The binder covers a patch of β-strands, edged by loops and a short helical turn, on interleukin-1 receptor antagonist protein from Neognathae, a group of birds. This surface mixes aromatic and aliphatic side chains with charged ones.

Target sequence: LGSQAEGFALCQAPALQTKVFQYRLWDVNQRSLYLRGDTLVAGHLQGANAALEEKVFWVPNRALEPGRLPVILSIRHGSRCLRTERGPGGEPRLRLQDVDIRELPRAGATAAAFTFFRSYRDGLWRFESAAHPGWFLCTAPRGHQPLALCRHRDVTSQLLDFYFQLC

Starting binder, an 87-residue minibinder: GEDEASKLFEIRLKYFVIEVEQSLGPDHADVAQEFRRELRRIRRRSGLKRRAKRIVRRILRRRGLEQHIEKVDKIVDFVFELFEDEQ

Predicted complex (target, then binder):
Amino acid sequence: LGSQAEGFALCQAPALQTKVFQYRLWDVNQRSLYLRGDTLVAGHLQGANAALEEKVFWVPNRALEPGRLPVILSIRHGSRCLRTERGPGGEPRLRLQDVDIRELPRAGATAAAFTFFRSYRDGLWRFESAAHPGWFLCTAPRGHQPLALCRHRDVTSQLLDFYFQLC
Amino acid sequence: GEDEASKLFEIRLKYFVIEVEQSLGPDHADVAQEFRRELRRIRRRSGLKRRAKRIVRRILRRRGLEQHIEKVDKIVDFVFELFEDEQ
Repeated sequence: LGSQAEGFALCQAPALQTKVFQYRLWDVNQRSLYLRGDTLVAGHLQGANAALEEKVFWVPNRALEPGRLPVILSIRHGSRCLRTERGPGGEPRLRLQDVDIRELPRAGATAAAFTFFRSYRDGLWRFESAAHPGWFLCTAPRGHQPLALCRHRDVTSQLLDFYFQLC
Repeated sequence: GEDEASKLFEIRLKYFVIEVEQSLGPDHADVAQEFRRELRRIRRRSGLKRRAKRIVRRILRRRGLEQHIEKVDKIVDFVFELFEDEQ
């Protein structure tokens, strides 16, 4: 701590406090994200099932070029973060990791695995993996399928566009 | 430095315009563009957050969109909070 800790007695050393923002995320077919086991799934949540929707808790990654809008995404108030990893065939895959969004490194390969670049097009957002350029968060045309990573799109393939709004 | 402050301003403005367009909808895309033009005129002035709120409120009132003032004020707060380090 500097010359003193301002206004707060802590059992732990203070770190830079990053404001965590709470947003809703849903695809162009109005599918919200919910947990099925350890997998985020996109589907319609009707009636009482609307309570299953996972809000997205995110922070900017300030160690990367801010014009690219780098973010780290999570659920459960920042306690479960989205990350990418390479699968056995070398293809990137998406998973959740139980880690506090505020404690993640912001630089290096680990940080890149947790970072996505937000891009805005025609009212919608895309989320490109920082670790795997050209790969984006996507949902399937069919409901109740996992949130995933996708590289290419056609009219019969995955959906790369999301609504992402302050709530 | 000044280059860094200018870059931060442009990023804040980018988020601001996008959030306004999402919030007001396509019928008011010209409002978001007027905000962009007018906010760029003050980019080097002190007290940017306060000045931004005054400008956006003035534009909304002039256009008869007073019902959106509270929402747009919150968007101004958001874009400044987005890049605050501590508080």

The binder meets the target through helix 1, helix 4 and its C-terminal tail. All structures here are computed, and outcomes reflect predicted interface quality rather than measured affinity. Each trial mutates the reference, the best design so far, and is compared with it.

## Trial 1: D85Y

What does D85Y do in the binder's tail?

Result: The variant scores level with the reference and is not kept. D85 forms a salt bridge with target R62, whereas tyrosine lies against target L16 and Q17. The new packing may offset the lost charge pair.

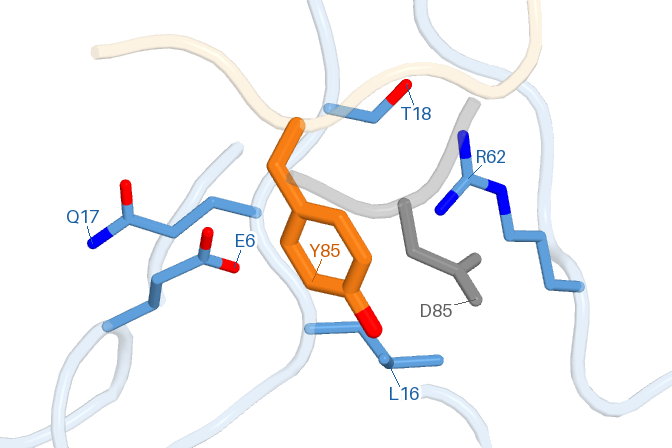
D85Y near target L16, Q17 and R62, with the old side chain gray, the new one orange and target residues blue. Each close-up shows one of several predicted models, with close polar atoms joined by dashes; the text follows the consensus of the predictions, so the two can differ.

## Trial 2: Y15R

How does helix 1 respond to Y15R?

Result: The mutation is predicted to impair binding severely and is discarded. Y15 rests on target L69, but with arginine no reliable complex emerges. A positive charge plausibly suits neither that leucine nor the nearby target R118.

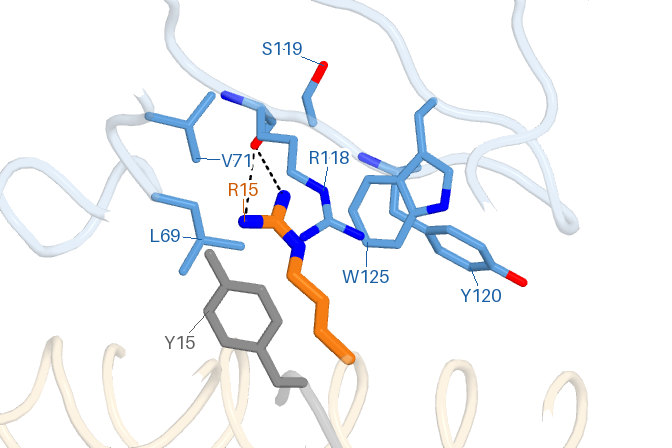
Y15R with target L69, V71, R118, Y120 and W125.

## Trial 3: F78M/E81D

What follows from F78M/E81D in helix 4?

Result: The pair scores above the reference and replaces it. F78 touches target F21, Y23 and W58, while the flexible methionine touches only F21. The shorter D81 keeps the salt bridge to target K19 and the contact with F21, and now also packs against K19.

In helix 1, binder E19 gains a salt bridge with target R118, and binder Q22 a hydrogen bond to the backbone of target F164. Smaller side chains may let the binder settle differently, but neither mutation can be credited alone.

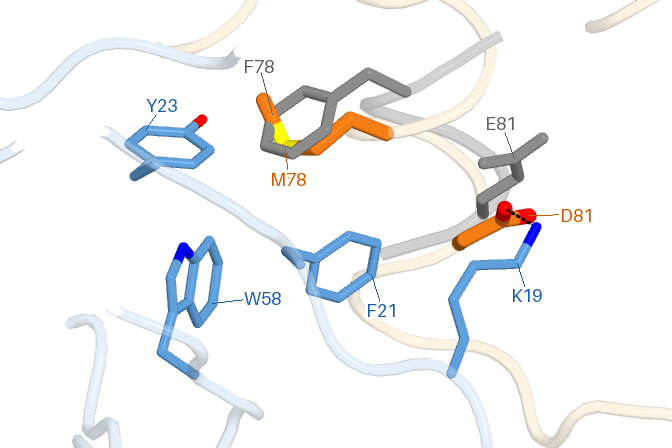
F78M/E81D with target K19, F21, Y23 and W58.

## Trial 4: D85E

Does D85E, a longer acid in the tail, make a difference?

Result: Predicted binding is about the same, so the reference stands. Glutamate only grazes target R62, where aspartate makes a salt bridge. As with D85Y, that bridge appears dispensable.

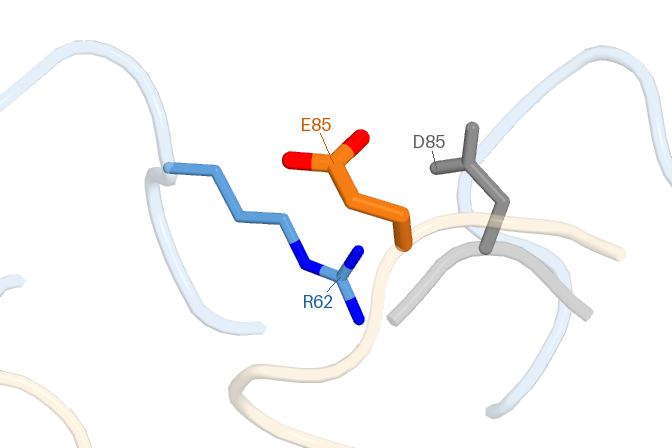
D85E and target R62, with the old binder laid onto the new pose.

## Trial 5: K74R

What is the effect of K74R in helix 4?

Result: This design roughly ties with the reference and is set aside. Lysine brushes target L166 and C167, and arginine sits more firmly against L166. The charge is conserved, and the added contact at the target's C-terminus seems to count for little.

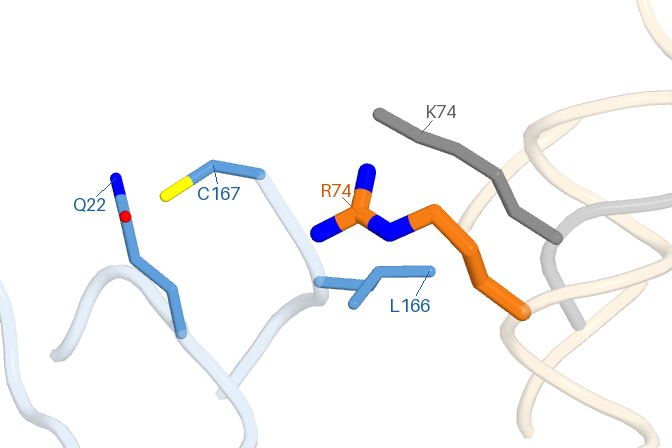
K74R with target Q22, L166 and C167.

## Trial 6: Y15V/F83W

How does Y15V/F83W fare, in helix 1 and the tail?

Result: Predicted binding hardly moves, and neither mutation is retained. Valine preserves the tyrosine's contact with target L69, and tryptophan, like phenylalanine, only skims target R62. Binder Q22 loses its bond to the target F164 backbone. Taken with Y15R, this suggests that nonpolar character matters more at position 15 than a ring, though W83 could mask a cost.

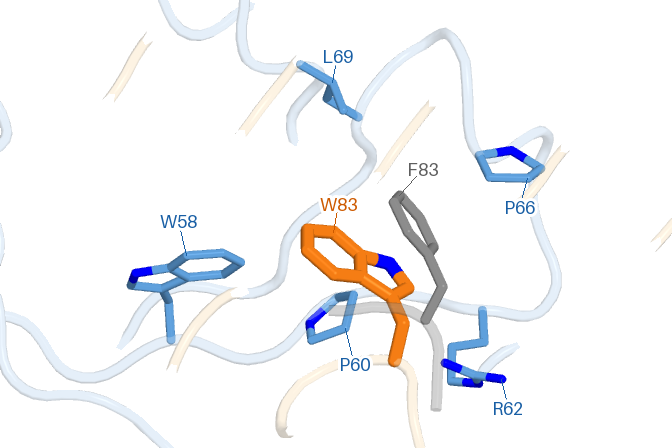
F83W with target W58, P60, R62, P66 and L69.

## Trial 7: E19I

What happens with E19I in helix 1?

Result: The design scores far below the reference and is dropped. Binder E19 lies against target Y23, hydrogen-bonds to it and pairs with target R118. Isoleucine can make neither polar interaction, which probably explains why no dependable binding pose is found.

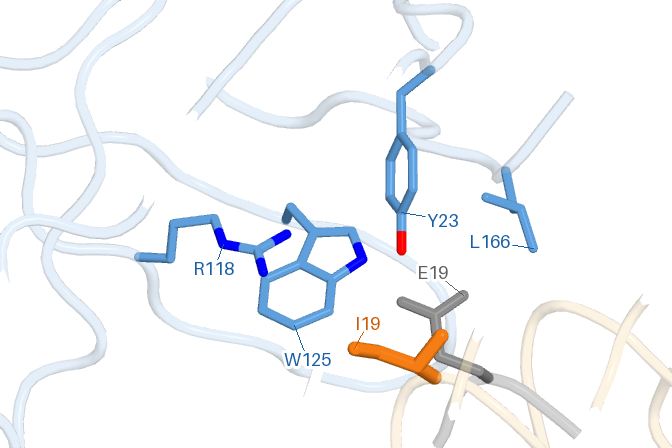
E19I with target Y23, R118, W125 and L166.

## Trial 8: I18Q/Q22G

What does I18Q/Q22G do along helix 1?

Result: Together they are predicted to improve binding greatly, giving a new reference. Binder Q18 packs against target Y120 and W125 as isoleucine does, but adds a polar amide. Glycine gives up Q22's contacts with target Y120, W125, F164 and Q165, and hydrogen-bonds to Q165 through its backbone instead.

Binder Y15 now reaches target R118, and binder E21 meets target Y120. Removing a side chain may let the helix lie closer, although the two contributions cannot be separated.

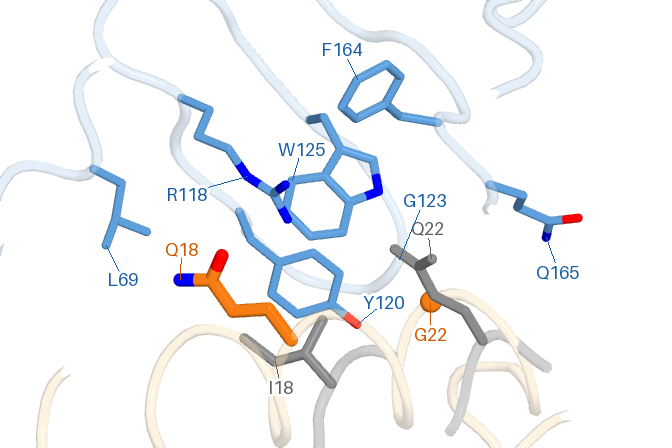
I18Q/Q22G with target R118, Y120, W125, F164 and Q165.

## Trial 9: K14R

Does K14R change matters in helix 1?

Result: It scores far below the reference, which keeps its lysine. Both side chains hydrogen-bond to the backbone of target G67, but arginine loses the packing on target L69. The bridge from binder D85 to target R62 also disappears. The broad guanidinium group may fit less well, though these losses hardly account for so large a drop.

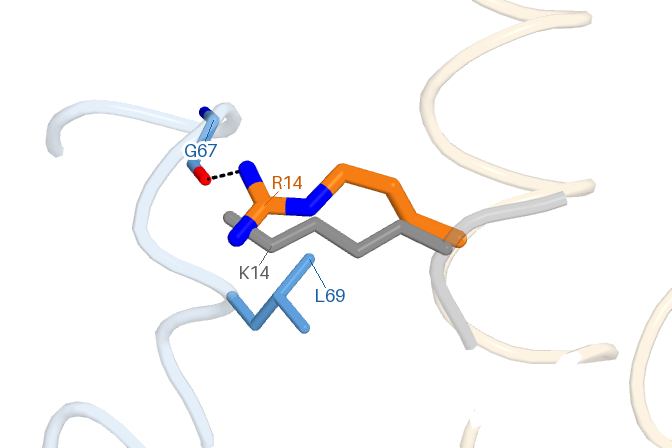
K14R with target G67 and L69.

## Trial 10: I11K/F83S

What comes of I11K/F83S, in helix 1 and the tail?

Result: Predicted binding is badly impaired, and the pair is rejected. I11 rests on target P66, whereas lysine scarcely reaches target G67. F83, which in this reference packs against target P60 and R62, gives way to a serine with no stable contact.

The binder shifts. Its K74 and M78 pick up target L166 and Y23, but its K14 leaves target G67 and L69, and its Y15 leaves target W58. Losing two hydrophobic supports is a likely cause, with the share of each unknown.

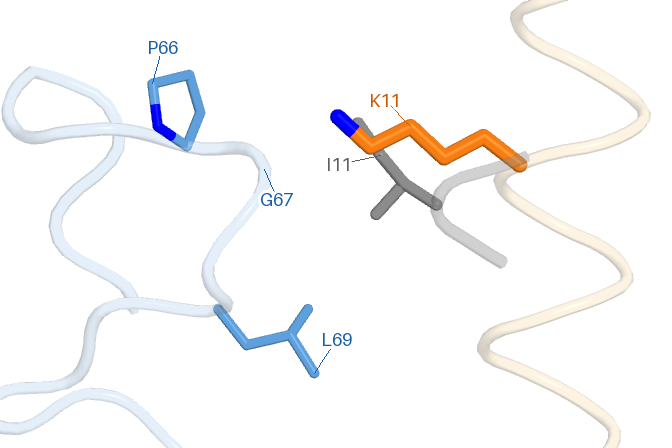
I11K with target P66, G67 and L69.

## Trial 11: L82K

How does helix 4 respond to L82K?

Result: The variant falls far below the reference and is not kept. Leucine sits against target F21, W58 and P60, while lysine finds no lasting partner. Binder D81 also loses its packing on target K19 and F21, and binder Y15 on target R118, although M78 gains target Y23. This nonpolar patch probably cannot compensate for burying a charge.

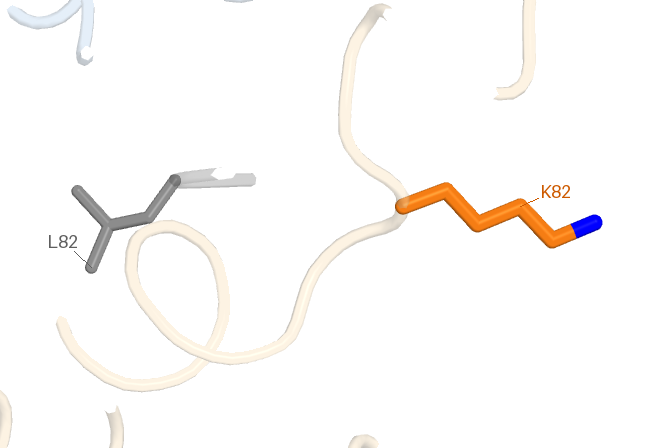
L82K with the old binder laid onto the new pose, and no target residue near enough to draw.

## Trial 12: L82M/F83L

What about L82M/F83L, where helix 4 meets the tail?

Result: The pair is predicted to impair binding, so the reference holds. Methionine retains target W58 and P60 and adds a backbone hydrogen bond to R62, but misses F21. L83 only brushes target R62 and P66, in place of phenylalanine's packing on P60 and R62.

Binder K14 loses target G67 and L69, and binder E21 loses Y120. New contacts from binder K74 and D81 apparently do not make up for this. Shape seems to matter as well as hydrophobicity, though either mutation could be responsible.

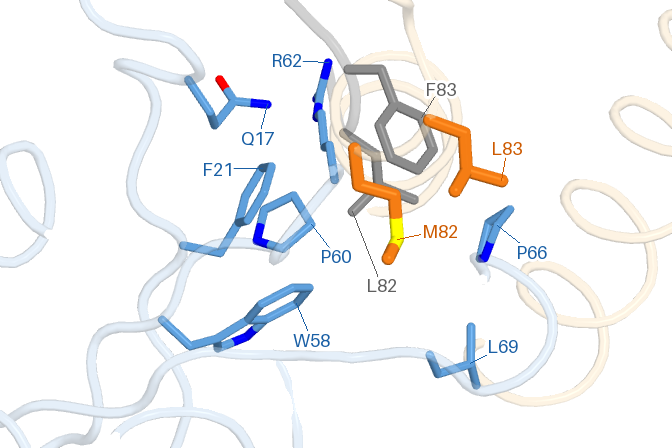
L82M/F83L with target F21, W58, P60, R62 and P66.

## Trial 13: E84L

What does E84L do in the tail?

Result: It scores below the reference and is discarded. Glutamate hydrogen-bonds to target T18, while leucine makes no consistent contact. The binder repositions: its I11 moves from target P66 to G67, its K14 loses G67 and L69, and its Y15 gains a hydrogen bond to R118 and contact with W125. A polar residue here may help hold the pose.

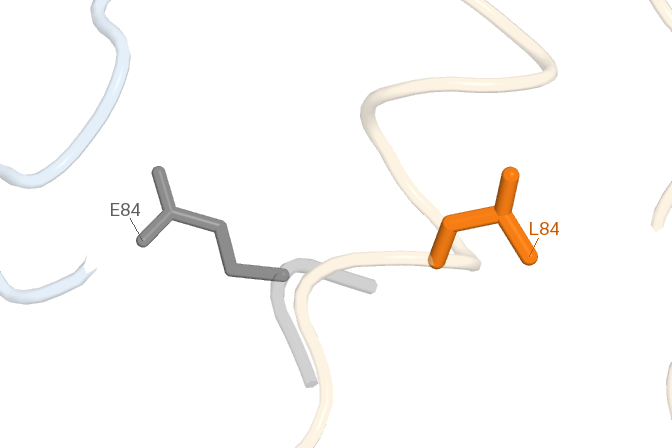
E84L with the old binder laid onto the new pose, and no target residue near enough to draw.

## Trial 14: E19I

How does E19I fare now that the reference carries I18Q/Q22G?

Result: Once again it is predicted to impair binding severely and is dropped. Without glutamate's links to target Y23 and R118, no trustworthy pose forms. The same outcome in two backgrounds points to this acid as an anchor.

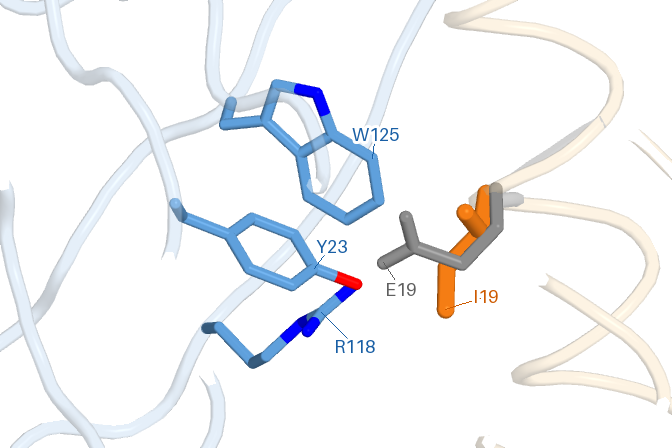
E19I with target Y23, R118 and W125, the variant laid onto the earlier design's pose.

## Trial 15: E19D

What follows from E19D at the same position?

Result: The mutation scores above the reference and is carried forward. Aspartate keeps the hydrogen bond and packing with target Y23 and the salt bridge with target R118, while binder K74 gains contact with target L166. A shorter acid may make the same bonds with less flexibility to give up, though the contacts alone do not establish this.

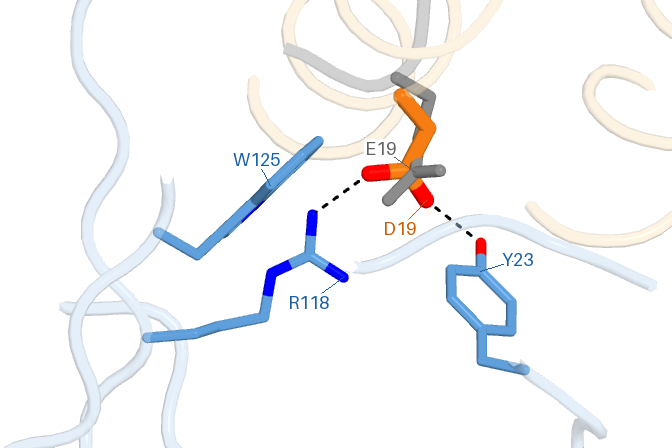
E19D with target Y23, R118 and W125.

## Trial 16: Q18T

What is the effect of Q18T in helix 1?

Result: Threonine is predicted to impair binding, and glutamine stays. In this reference, binder Q18 hydrogen-bonds to target R118 and W125 and packs against Y120. Threonine keeps only the Y120 contact, probably because it is too short to reach the other two.

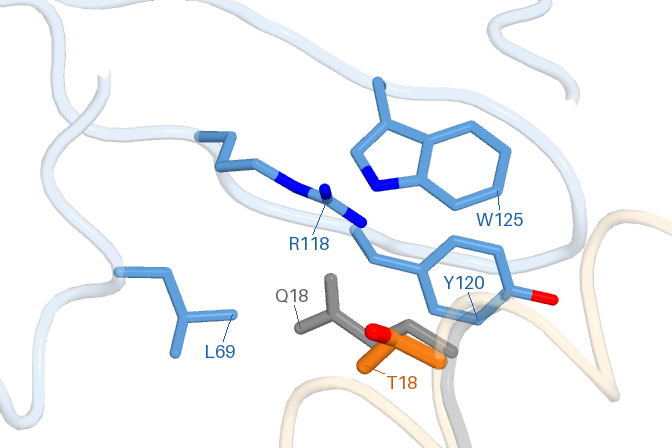
Q18T with target L69, R118, Y120 and W125.

## The final design

The best design comes from trial 15 and carries I18Q/E19D/Q22G/F78M/E81D. It scores far above the start, and its interface is predicted with confidence.

Final sequence: GEDEASKLFEIRLKYFVQDVEGSLGPDHADVAQEFRRELRRIRRRSGLKRRAKRIVRRILRRRGLEQHIEKVDKIVDMVFDLFEDEQ

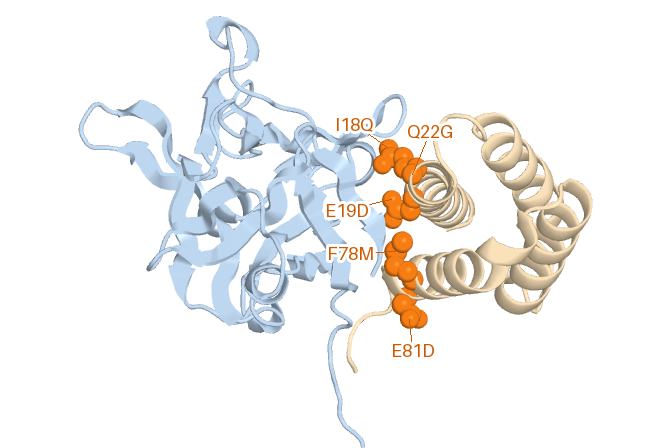
The final complex, with the target pale blue, the binder pale orange and side chains that differ from the start as orange spheres.

## What does this target want from a binder?

On helix 1, the predictions favor an acid at position 19, preferably aspartate, facing target Y23 and R118. They favor glutamine at 18, long enough to bond with target R118 and W125, alongside glycine at 22. Position 15 suits a largely nonpolar side chain against target L69, and position 14 prefers lysine beside target G67.

On helix 4, they favor leucine at 82 against target F21, W58 and P60, with M78 and D81 supported as a pair. Binder I11 and F83 appear worth keeping, though each is changed only in combination. Positions 74 and 85 tolerate the substitutions tried.

The predictions argue against arginine at 14 or 15, threonine at 18, isoleucine at 19, lysine at 82 and leucine at 84. Overall, they favor well-fitted nonpolar side chains on the target's hydrophobic patches, and polar groups of the right length around its R118.